# Substitutions in a nanobody against a polyketide cyclase

The starting design is a nanobody that rests against both the strands and the helices of an Actinomycetes polyketide cyclase/dehydrase and lipid transport protein.

Target: MTDQPVQAEILDLGDDRILSAQIEIDAPAEVIFDILIQPRRHAEIDASQSVQYVIEGPERLGSGDAFKVRMKVGVSYWVTNKVLEFEPNRRITWAHLLGNQWTYELTPLSPDRTLVRETNNLRKAGWKASLSPVARKHEAVRRSIAKSLVRLKKLAESEAAG

Starting design: QVQLQESGGGLVQAGGSLRLSCAASRSKYIIFFMNWYRQPPGMQRELVATITIIDMTAYADSVKGRFTISRDRARNTVYLQMNSLKPEDTGVYYCNAIGSGEDDLDDDDYWGQGTQVTVSS

The two are predicted to dock like this:
């Protein structure tokens, strides 16, 4: 649940298979990116509350890395995510076996201000797209992405002020 | 590792029904997907139905409405209920599982040996 007046901008990209929101964060891109590349910090920003903890993976992600996460969505299970794109301080994408891709894209607006876009992309999942809860609950997922971005903003701005 | 055993295949007349079972060995692995594939005579293996660890399902268009995939978690078994069978449903049906152990960073495929389904006209 987001705190009151701060909200992320939900984006309409004309394709229900691409769910996205963005927010401006008053922090340098490197502060924000450092949070995102630490899998053990994802639970701090995950608005869905499905991410429990990291079972295995590096402290900080790099190109081609994998990390395994305990999940709970009614049932408890684990998934392995693999990093598909890695551009330091600019972009990171990972995916798991359902094929949807999760991307954070950072655009520096100034040394202390960054536009952050979070996207869940089902376009390359093919027929597996229908298996993802993401594909069946577009509005809820857009709101969850937006809420997660607000949490990231608060966390990153606190660390930048530090 | 996971071992899969299919059963329930056979010969049936068009319009009939069969229920396939795929029992997975218990292990320290979690199975994320259980899939049914089929290989019609002289054709490539094709995906028929799938069920995820959280009970999301998907079906090939050719079987939608006629086939139902389900699971019994206690028996670690997945079923394919096939109704209104047609001659074109003839083929070898394979169970496929995708999963991993807690310590593995990679997911692995596991395949059964297949069970023959023959639908006569």
């Amino acid at each position: 649940m987001t705190d009151q007046p701060v909200q992320a901008e939900i984006l309409d990209l004309g394709d229900d298979r691409i769910l996205s929101a963005q927010i401006e964060i008053d922090a340098p891109a490197e502060v924000i990116f450092d949070i995102l590349i630490q899998p053990r910090r994802h639970a701090e920003i995950d608005a869905s509350q499905s991410v429990q903890y990291v079972i295995e993976g590096p402290e900080r992600l790099g190109s081609g890395d994998a990390f395994k996460v305990r999940m709970k969505v009614g049932v408890s299970y684990w998934v392995t995510n693999k990093v598909l794109e890695f551009e330091p301080n600019r972009r990171i994408t990972w995916a798991h076996l359902l094929g949807n891709q999760w991307t954070y894209e950072l655009t520096p607006l100034s040394p202390d201000r960054t536009l952050v876009r979070e996207t869940n992309n089902l376009r390359k999942a093919g027929w597996k797209a229908s298996l993802s809860p993401v594909a069946r609950k577009h509005e809820a997922v857009r709101r969850s992405i937006a809420k997660s971005l607000v949490r990231l903003k608060k966390l990153a701005e606190s660390e930048a002020a530090g | 590792q996971v071992q899969l055993q299919e059963s329930g295949g056979g010969l049936v007349q068009a319009g009939g029904s069969l229920r396939l079972s795929c029992a997975a060995s218990r292990s320290k692995y979690i199975i994320f997907f259980m899939n049914w594939y089929r290989q019609p005579p002289g054709m490539q293996r094709e995906l028929v139905a799938t069920i995820t660890i959280i009970d999301m399902t998907a079906y090939a268009d050719s079987v939608k409405g006629r086939f139902t995939i389900s699971r019994d978690r206690a028996r670690n078994t997945v079923y394919l209920q096939m109704n209104s069978l047609k001659p074109e449903d003839t083929g070898v049906y394979y169970c496929n599982a995708i999963g991993s152990g807690e310590d593995d960073l990679d997911d692995d495929d596991y395949w059964g040996q297949g069970t023959q389904v023959t639908v006569s006209s």

Numbering runs sequentially along each chain. The binder's CDR1 lies over the target's Tyr77, Trp78 and Leu97, CDR2 covers Trp127 and Leu131, and CDR3 reaches across the strands around Lys68. All structures and binding outcomes here come from computation, not measurement.

## F32H

What is the expected effect of F32H on binding? It probably diminishes it. The binder's Phe32 lies against the target's Tyr77, Val79 and Leu97, a hydrophobic patch that may suit polar histidine less well. The mutant has no reliable pose to confirm this.

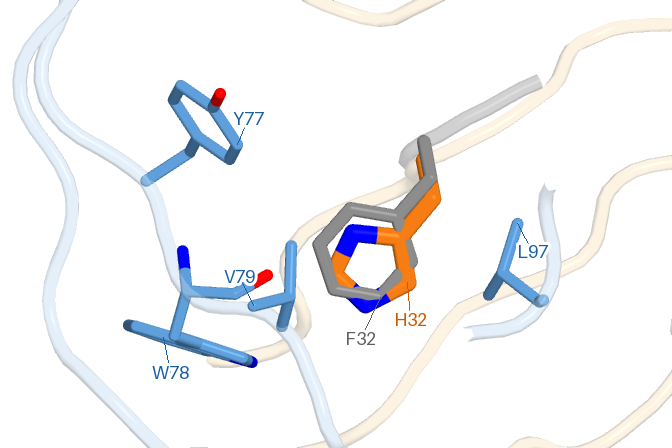
F32H near target Tyr77, Trp78, Val79 and Leu97, with the old side chain gray, the new one orange and target residues blue. In every panel, a dashed line is a polar contact in that particular model; a bond that most other predictions lack is treated as absent in the text.

## S100L

Is S100L worth making for higher predicted affinity? No, it is predicted to bind worse. Ser100 in CDR3 hydrogen-bonds to the target's Lys68 through its hydroxyl and to Trp78 through its backbone. Leucine lacks that hydroxyl, a plausible cause, though the mutant cannot be placed with confidence.

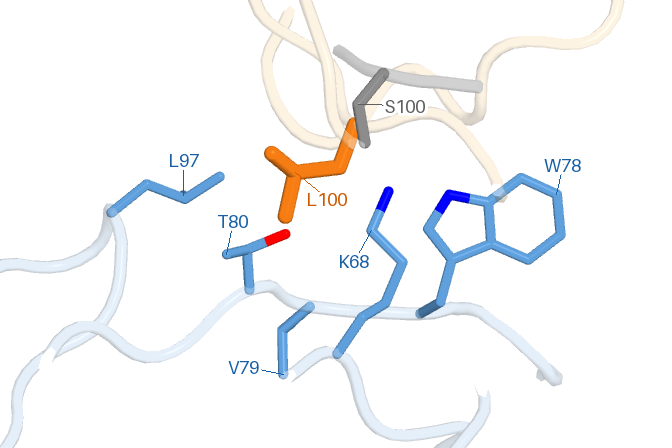
S100L laid onto the earlier pose, near target Lys68, Trp78 and Leu97.

## D104W

Which way does D104W push predicted binding? Downward. The backbone of Asp104 in CDR3 hydrogen-bonds to the target's Lys68. Bulky tryptophan may disturb this arrangement, but its pose is too uncertain to tell.

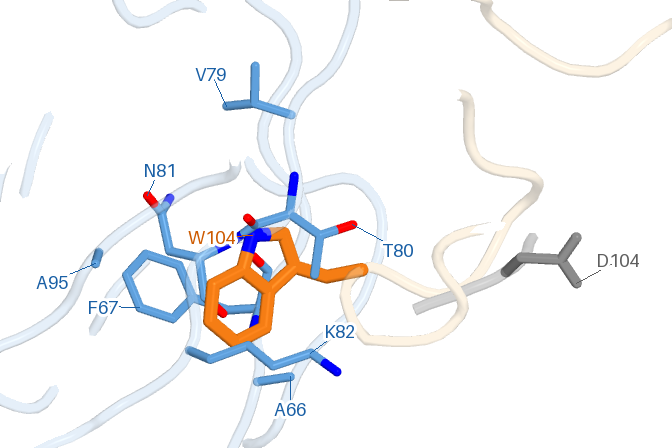
D104W laid onto the earlier pose, near target Ala66, Phe67, Thr80 and Lys82.

## I30Q + D104S

Does I30Q + D104S give better predicted affinity than the best design so far? Yes, far better, and both substitutions are carried forward. In CDR1, Gln30 keeps isoleucine's contact with the target's Tyr77 and Trp78 and adds a hydrogen bond to the Trp78 backbone. Ser104 retains the backbone bond to target Lys68, and the binder's Glu102 gains one too. Either substitution, or both, could be responsible.

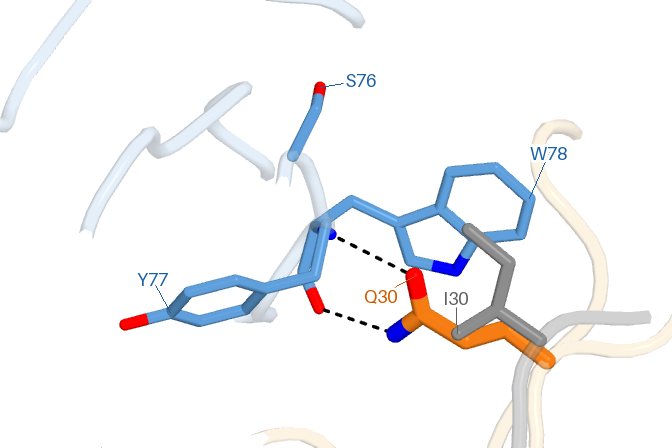
I30Q beside target Ser76, Tyr77 and Trp78.

## E102Y

Is E102Y predicted to impair binding? No, modelled binding stays about the same, and the substitution is not kept. Like glutamate, Tyr102 in CDR3 touches the target's Ile55 and Trp78 and bonds to Lys68 through its backbone. The salt bridge to Arg70 disappears, as do some hydrogen bonds from the binder's Ser100, so the ring may be compensating.

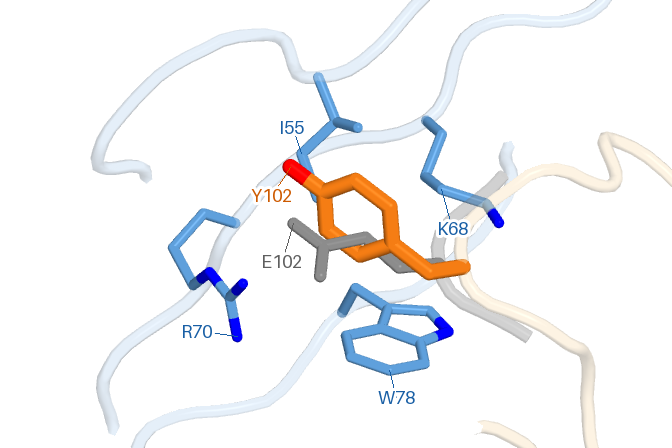
E102Y among target Ile55, Lys68, Arg70 and Trp78.

## S100L + G101P

Where does S100L + G101P stand in predicted binding? Behind the best design so far. Leu100 trades serine's side-chain hydrogen bonds to the target's Lys68 and Trp78 for packing against Trp78 and Leu97. Pro101 preserves glycine's backbone bond to Lys68, while the binder's Glu102 leaves target Ile55. Losing the hydroxyl would explain both S100L mutants, although proline's rigidity could also contribute.

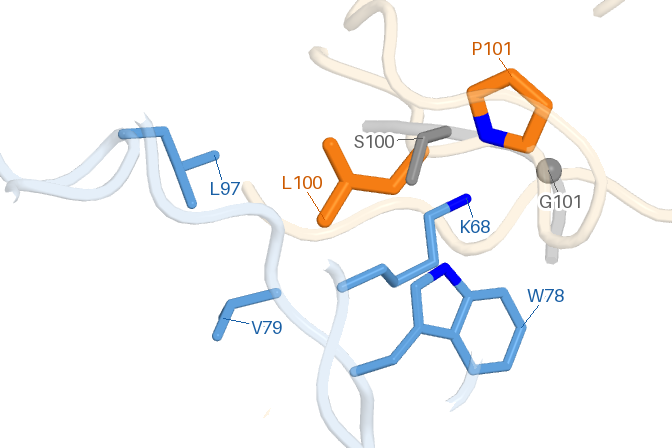
S100L + G101P near target Lys68, Trp78, Val79 and Leu97.

## I54F

What outcome is expected from I54F? Predicted binding improves, so it joins the best design so far. Ile54 in CDR2 touches the target's Tyr77 and Pro133; phenylalanine also reaches Val75, apparently filling this hydrophobic site better. Elsewhere, the binder's Ile53 loses contact with Tyr77, and its Leu105 gains a backbone bond to target Thr80.

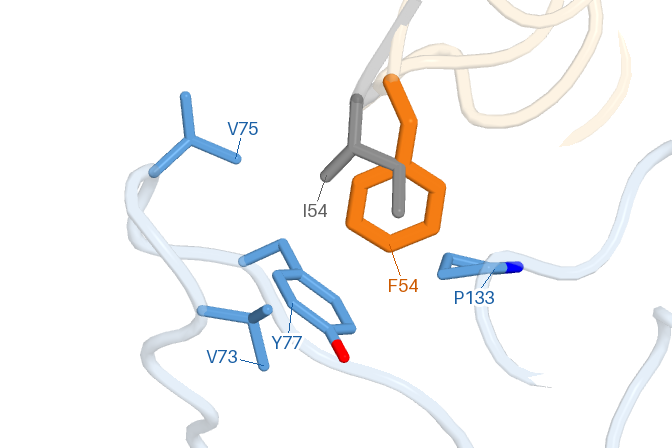
I54F among target Val73, Val75, Tyr77 and Pro133.

## D107Y

Do the predictions make D107Y worth synthesizing? No, it is expected to bind worse. Tyr107 in CDR3 keeps aspartate's contact with the target's Leu97 and adds packing against Thr80 and a hydrogen bond to its backbone. However, the binder's Phe32 loses target Val79, which may outweigh those gains.

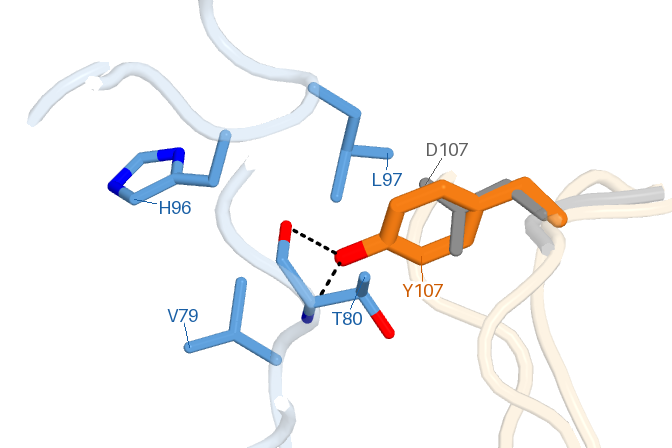
D107Y near target Val79, Thr80, His96 and Leu97.

## T52S

In which direction does T52S move modelled binding? Upward, and it is retained. Thr52 in CDR2 rests against the target's Leu131; serine does too, and also hydrogen-bonds to its backbone. Dropping the methyl group may let the hydroxyl settle into position. The binder's Phe54 picks up target Ser132, while its Phe32 loses Leu98.

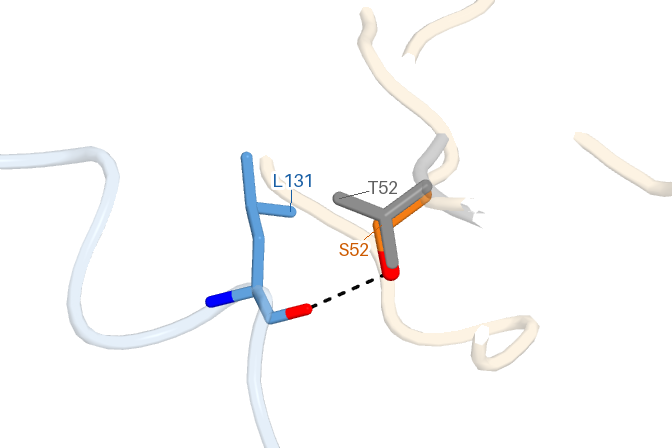
T52S beside target Leu131.

## T50V + L105V

Does T50V + L105V raise computed affinity above the best design so far? No, it lowers it. Val50 in CDR2 meets the target's Trp127 and Leu131 as threonine does. In CDR3, Val105 keeps the contact with target Glu56 and the backbone bond to Thr80, but loses leucine's packing against Ala66, Phe67, Lys68 and Thr80. That shorter reach is a plausible cause, though neither substitution is tested alone.

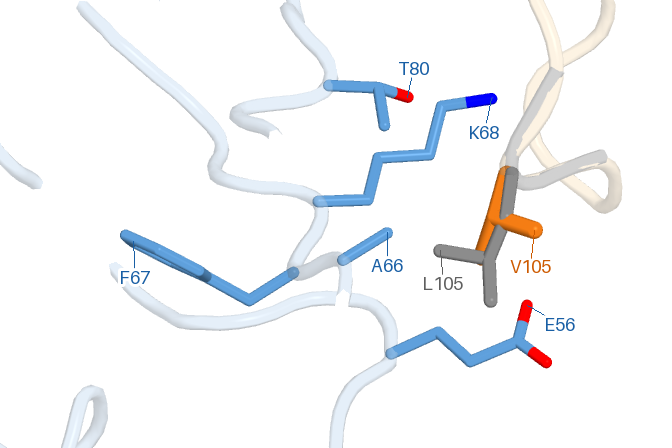
L105V near target Glu56, Ala66, Phe67, Lys68 and Thr80.

## T57K

Does T57K harm predicted binding? No, it leaves it about unchanged, and threonine stays. Either side chain at this CDR2 position only grazes the target's Ser130 and Leu131, so the added charge seems to have little to act on.

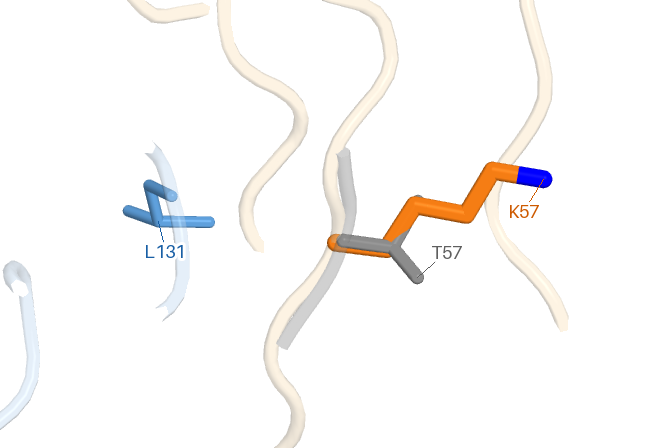
T57K beside target Leu131.

## F32H on the updated design

How does F32H now compare in predicted binding? It falls behind the best design so far. His32 hydrogen-bonds to the backbone of the target's Trp78 and touches Trp78, Leu97 and Leu98, but gives up Tyr77 and Val79. Although the binder's Phe33 and Phe54 gain contacts, its Ser100 loses the bond to target Lys68. Both F32H mutants suggest this patch prefers the nonpolar ring.

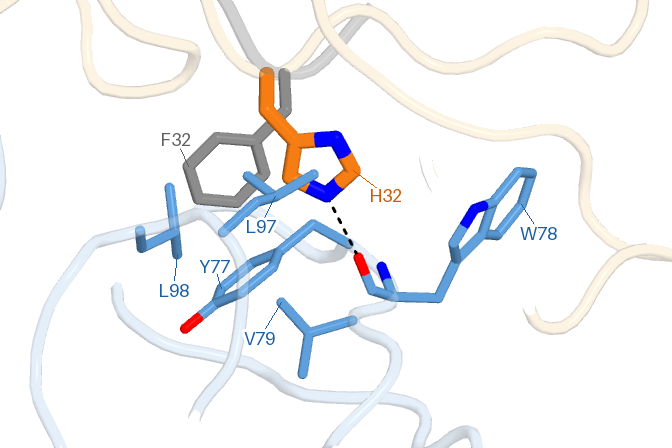
F32H among target Tyr77, Trp78, Val79, Leu97 and Leu98.

## S104I

What is S104I expected to do to binding? Diminish it greatly. Ile104 lies against the target's Glu56, Ala66 and Thr80 but loses the backbone bond to Lys68. The binder's Glu102 also lets go of Lys68 and Ile55, and Ser100 loses its side-chain bond to target Trp78. As with tryptophan, a bulky hydrophobic residue here seems to upset the loop.

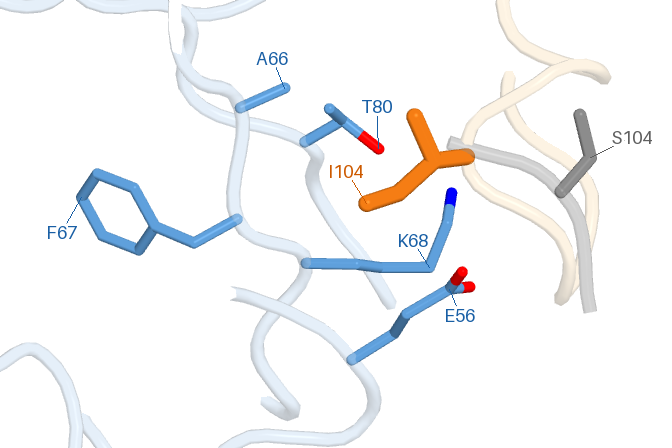
S104I near target Glu56, Ala66, Phe67, Lys68 and Thr80.

## F33Y + T50R

Is F33Y + T50R worth making, judging by computed affinity? No, it is predicted to bind far worse. Tyr33 in CDR1 keeps the target's Leu97, Leu98, Lys128 and Leu131 and adds Trp127, while Arg50 still meets Trp127 and Leu131. Despite gains elsewhere, the binder's framework Leu47 loses Trp127 and its Ala58 loses Leu131. A long, charged arginine may crowd this hydrophobic surface, but tyrosine could share the blame.

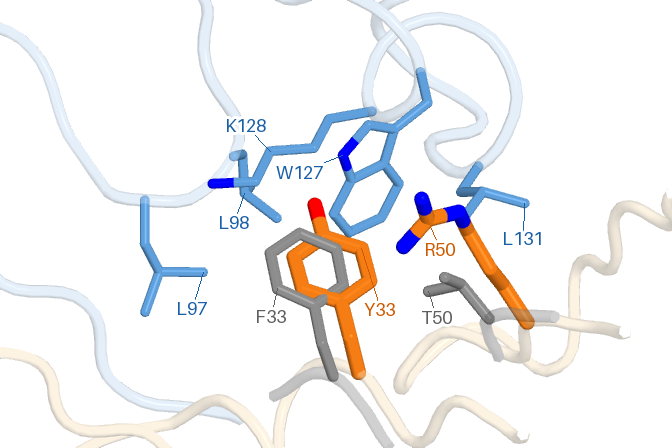
F33Y + T50R near target Leu97, Leu98, Trp127, Lys128 and Leu131.

## E102P

Which way does E102P shift predicted binding? Essentially nowhere, so glutamate remains. Pro102 keeps the backbone bond to the target's Lys68 and the contact with Trp78, while giving up Ile55 and the Arg70 salt bridge. Together with E102Y, this suggests the salt bridge is dispensable.

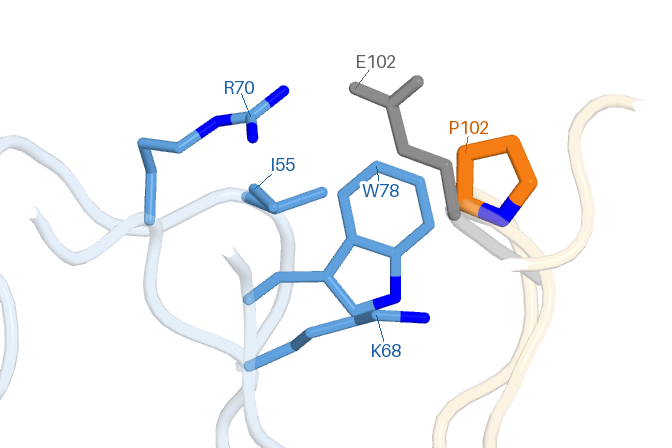
E102P among target Ile55, Lys68, Arg70 and Trp78.

## D103F

Does D103F improve predicted affinity over the best design so far? No, the two are about equal, and it is not adopted. Asp103 in CDR3 only brushes the target's Lys68, whereas phenylalanine rests on Ile55. The contacts do not explain why this brings no gain.

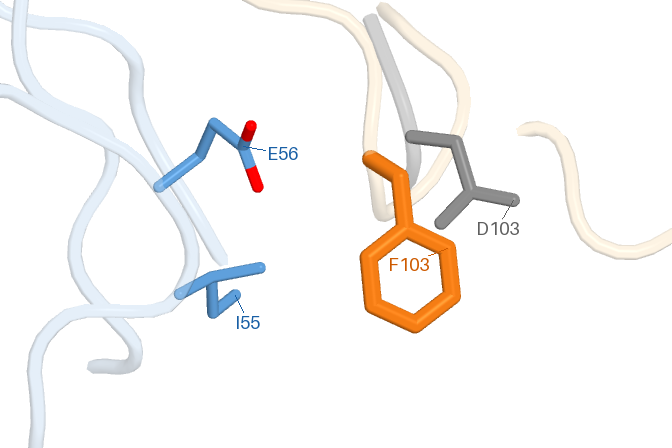
D103F near target Ile55 and Glu56.

## The final design

The best design overall carries I30Q + T52S + I54F + D104S. It has a confidently modelled interface and is predicted to bind far better than the start.

Final design: QVQLQESGGGLVQAGGSLRLSCAASRSKYQIFFMNWYRQPPGMQRELVATISIFDMTAYADSVKGRFTISRDRARNTVYLQMNSLKPEDTGVYYCNAIGSGEDSLDDDDYWGQGTQVTVSS

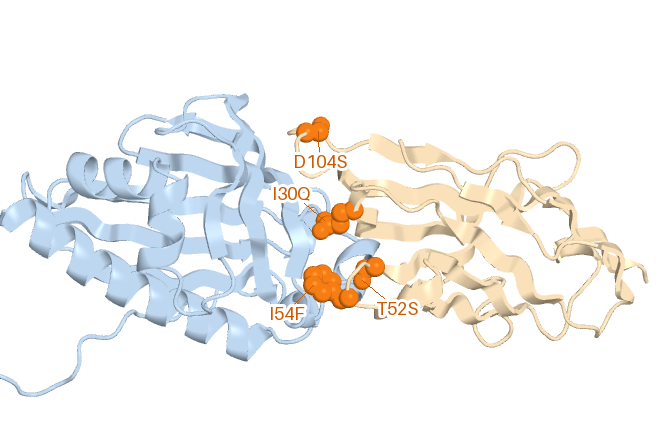
The final complex, with the target pale blue, the binder pale orange and side chains that differ from the start as orange spheres.

## What this target wants

On the target's hydrophobic surfaces, the predictions favor phenylalanine at binder position 32, over Tyr77, Val79 and Leu97, and at 54, between Val75, Tyr77 and Pro133. The binder's Phe33, Leu47, Thr50, Met56 and Ala58 cover the patch around target Trp127 and Leu131, while its Leu105 spans Ala66 and Phe67. These are best kept, though none is tested alone.

The favored polar residues reach the target's backbone: the binder's Gln30 bonds to Trp78 and its Ser52 to Leu131. In CDR3, small serines at 100 and 104 appear to support the hydrogen bonds around target Lys68. Binder positions 57, 102 and 103 tolerate the changes tried.

The predictions argue against histidine at 32, leucine at 100, bulky hydrophobic residues at 104, tyrosine at 107, and the pairs T50V + L105V and F33Y + T50R. They favor new contacts mainly when the hydrogen bonds to the target's Lys68 and the packing around its Val79 and Leu131 survive.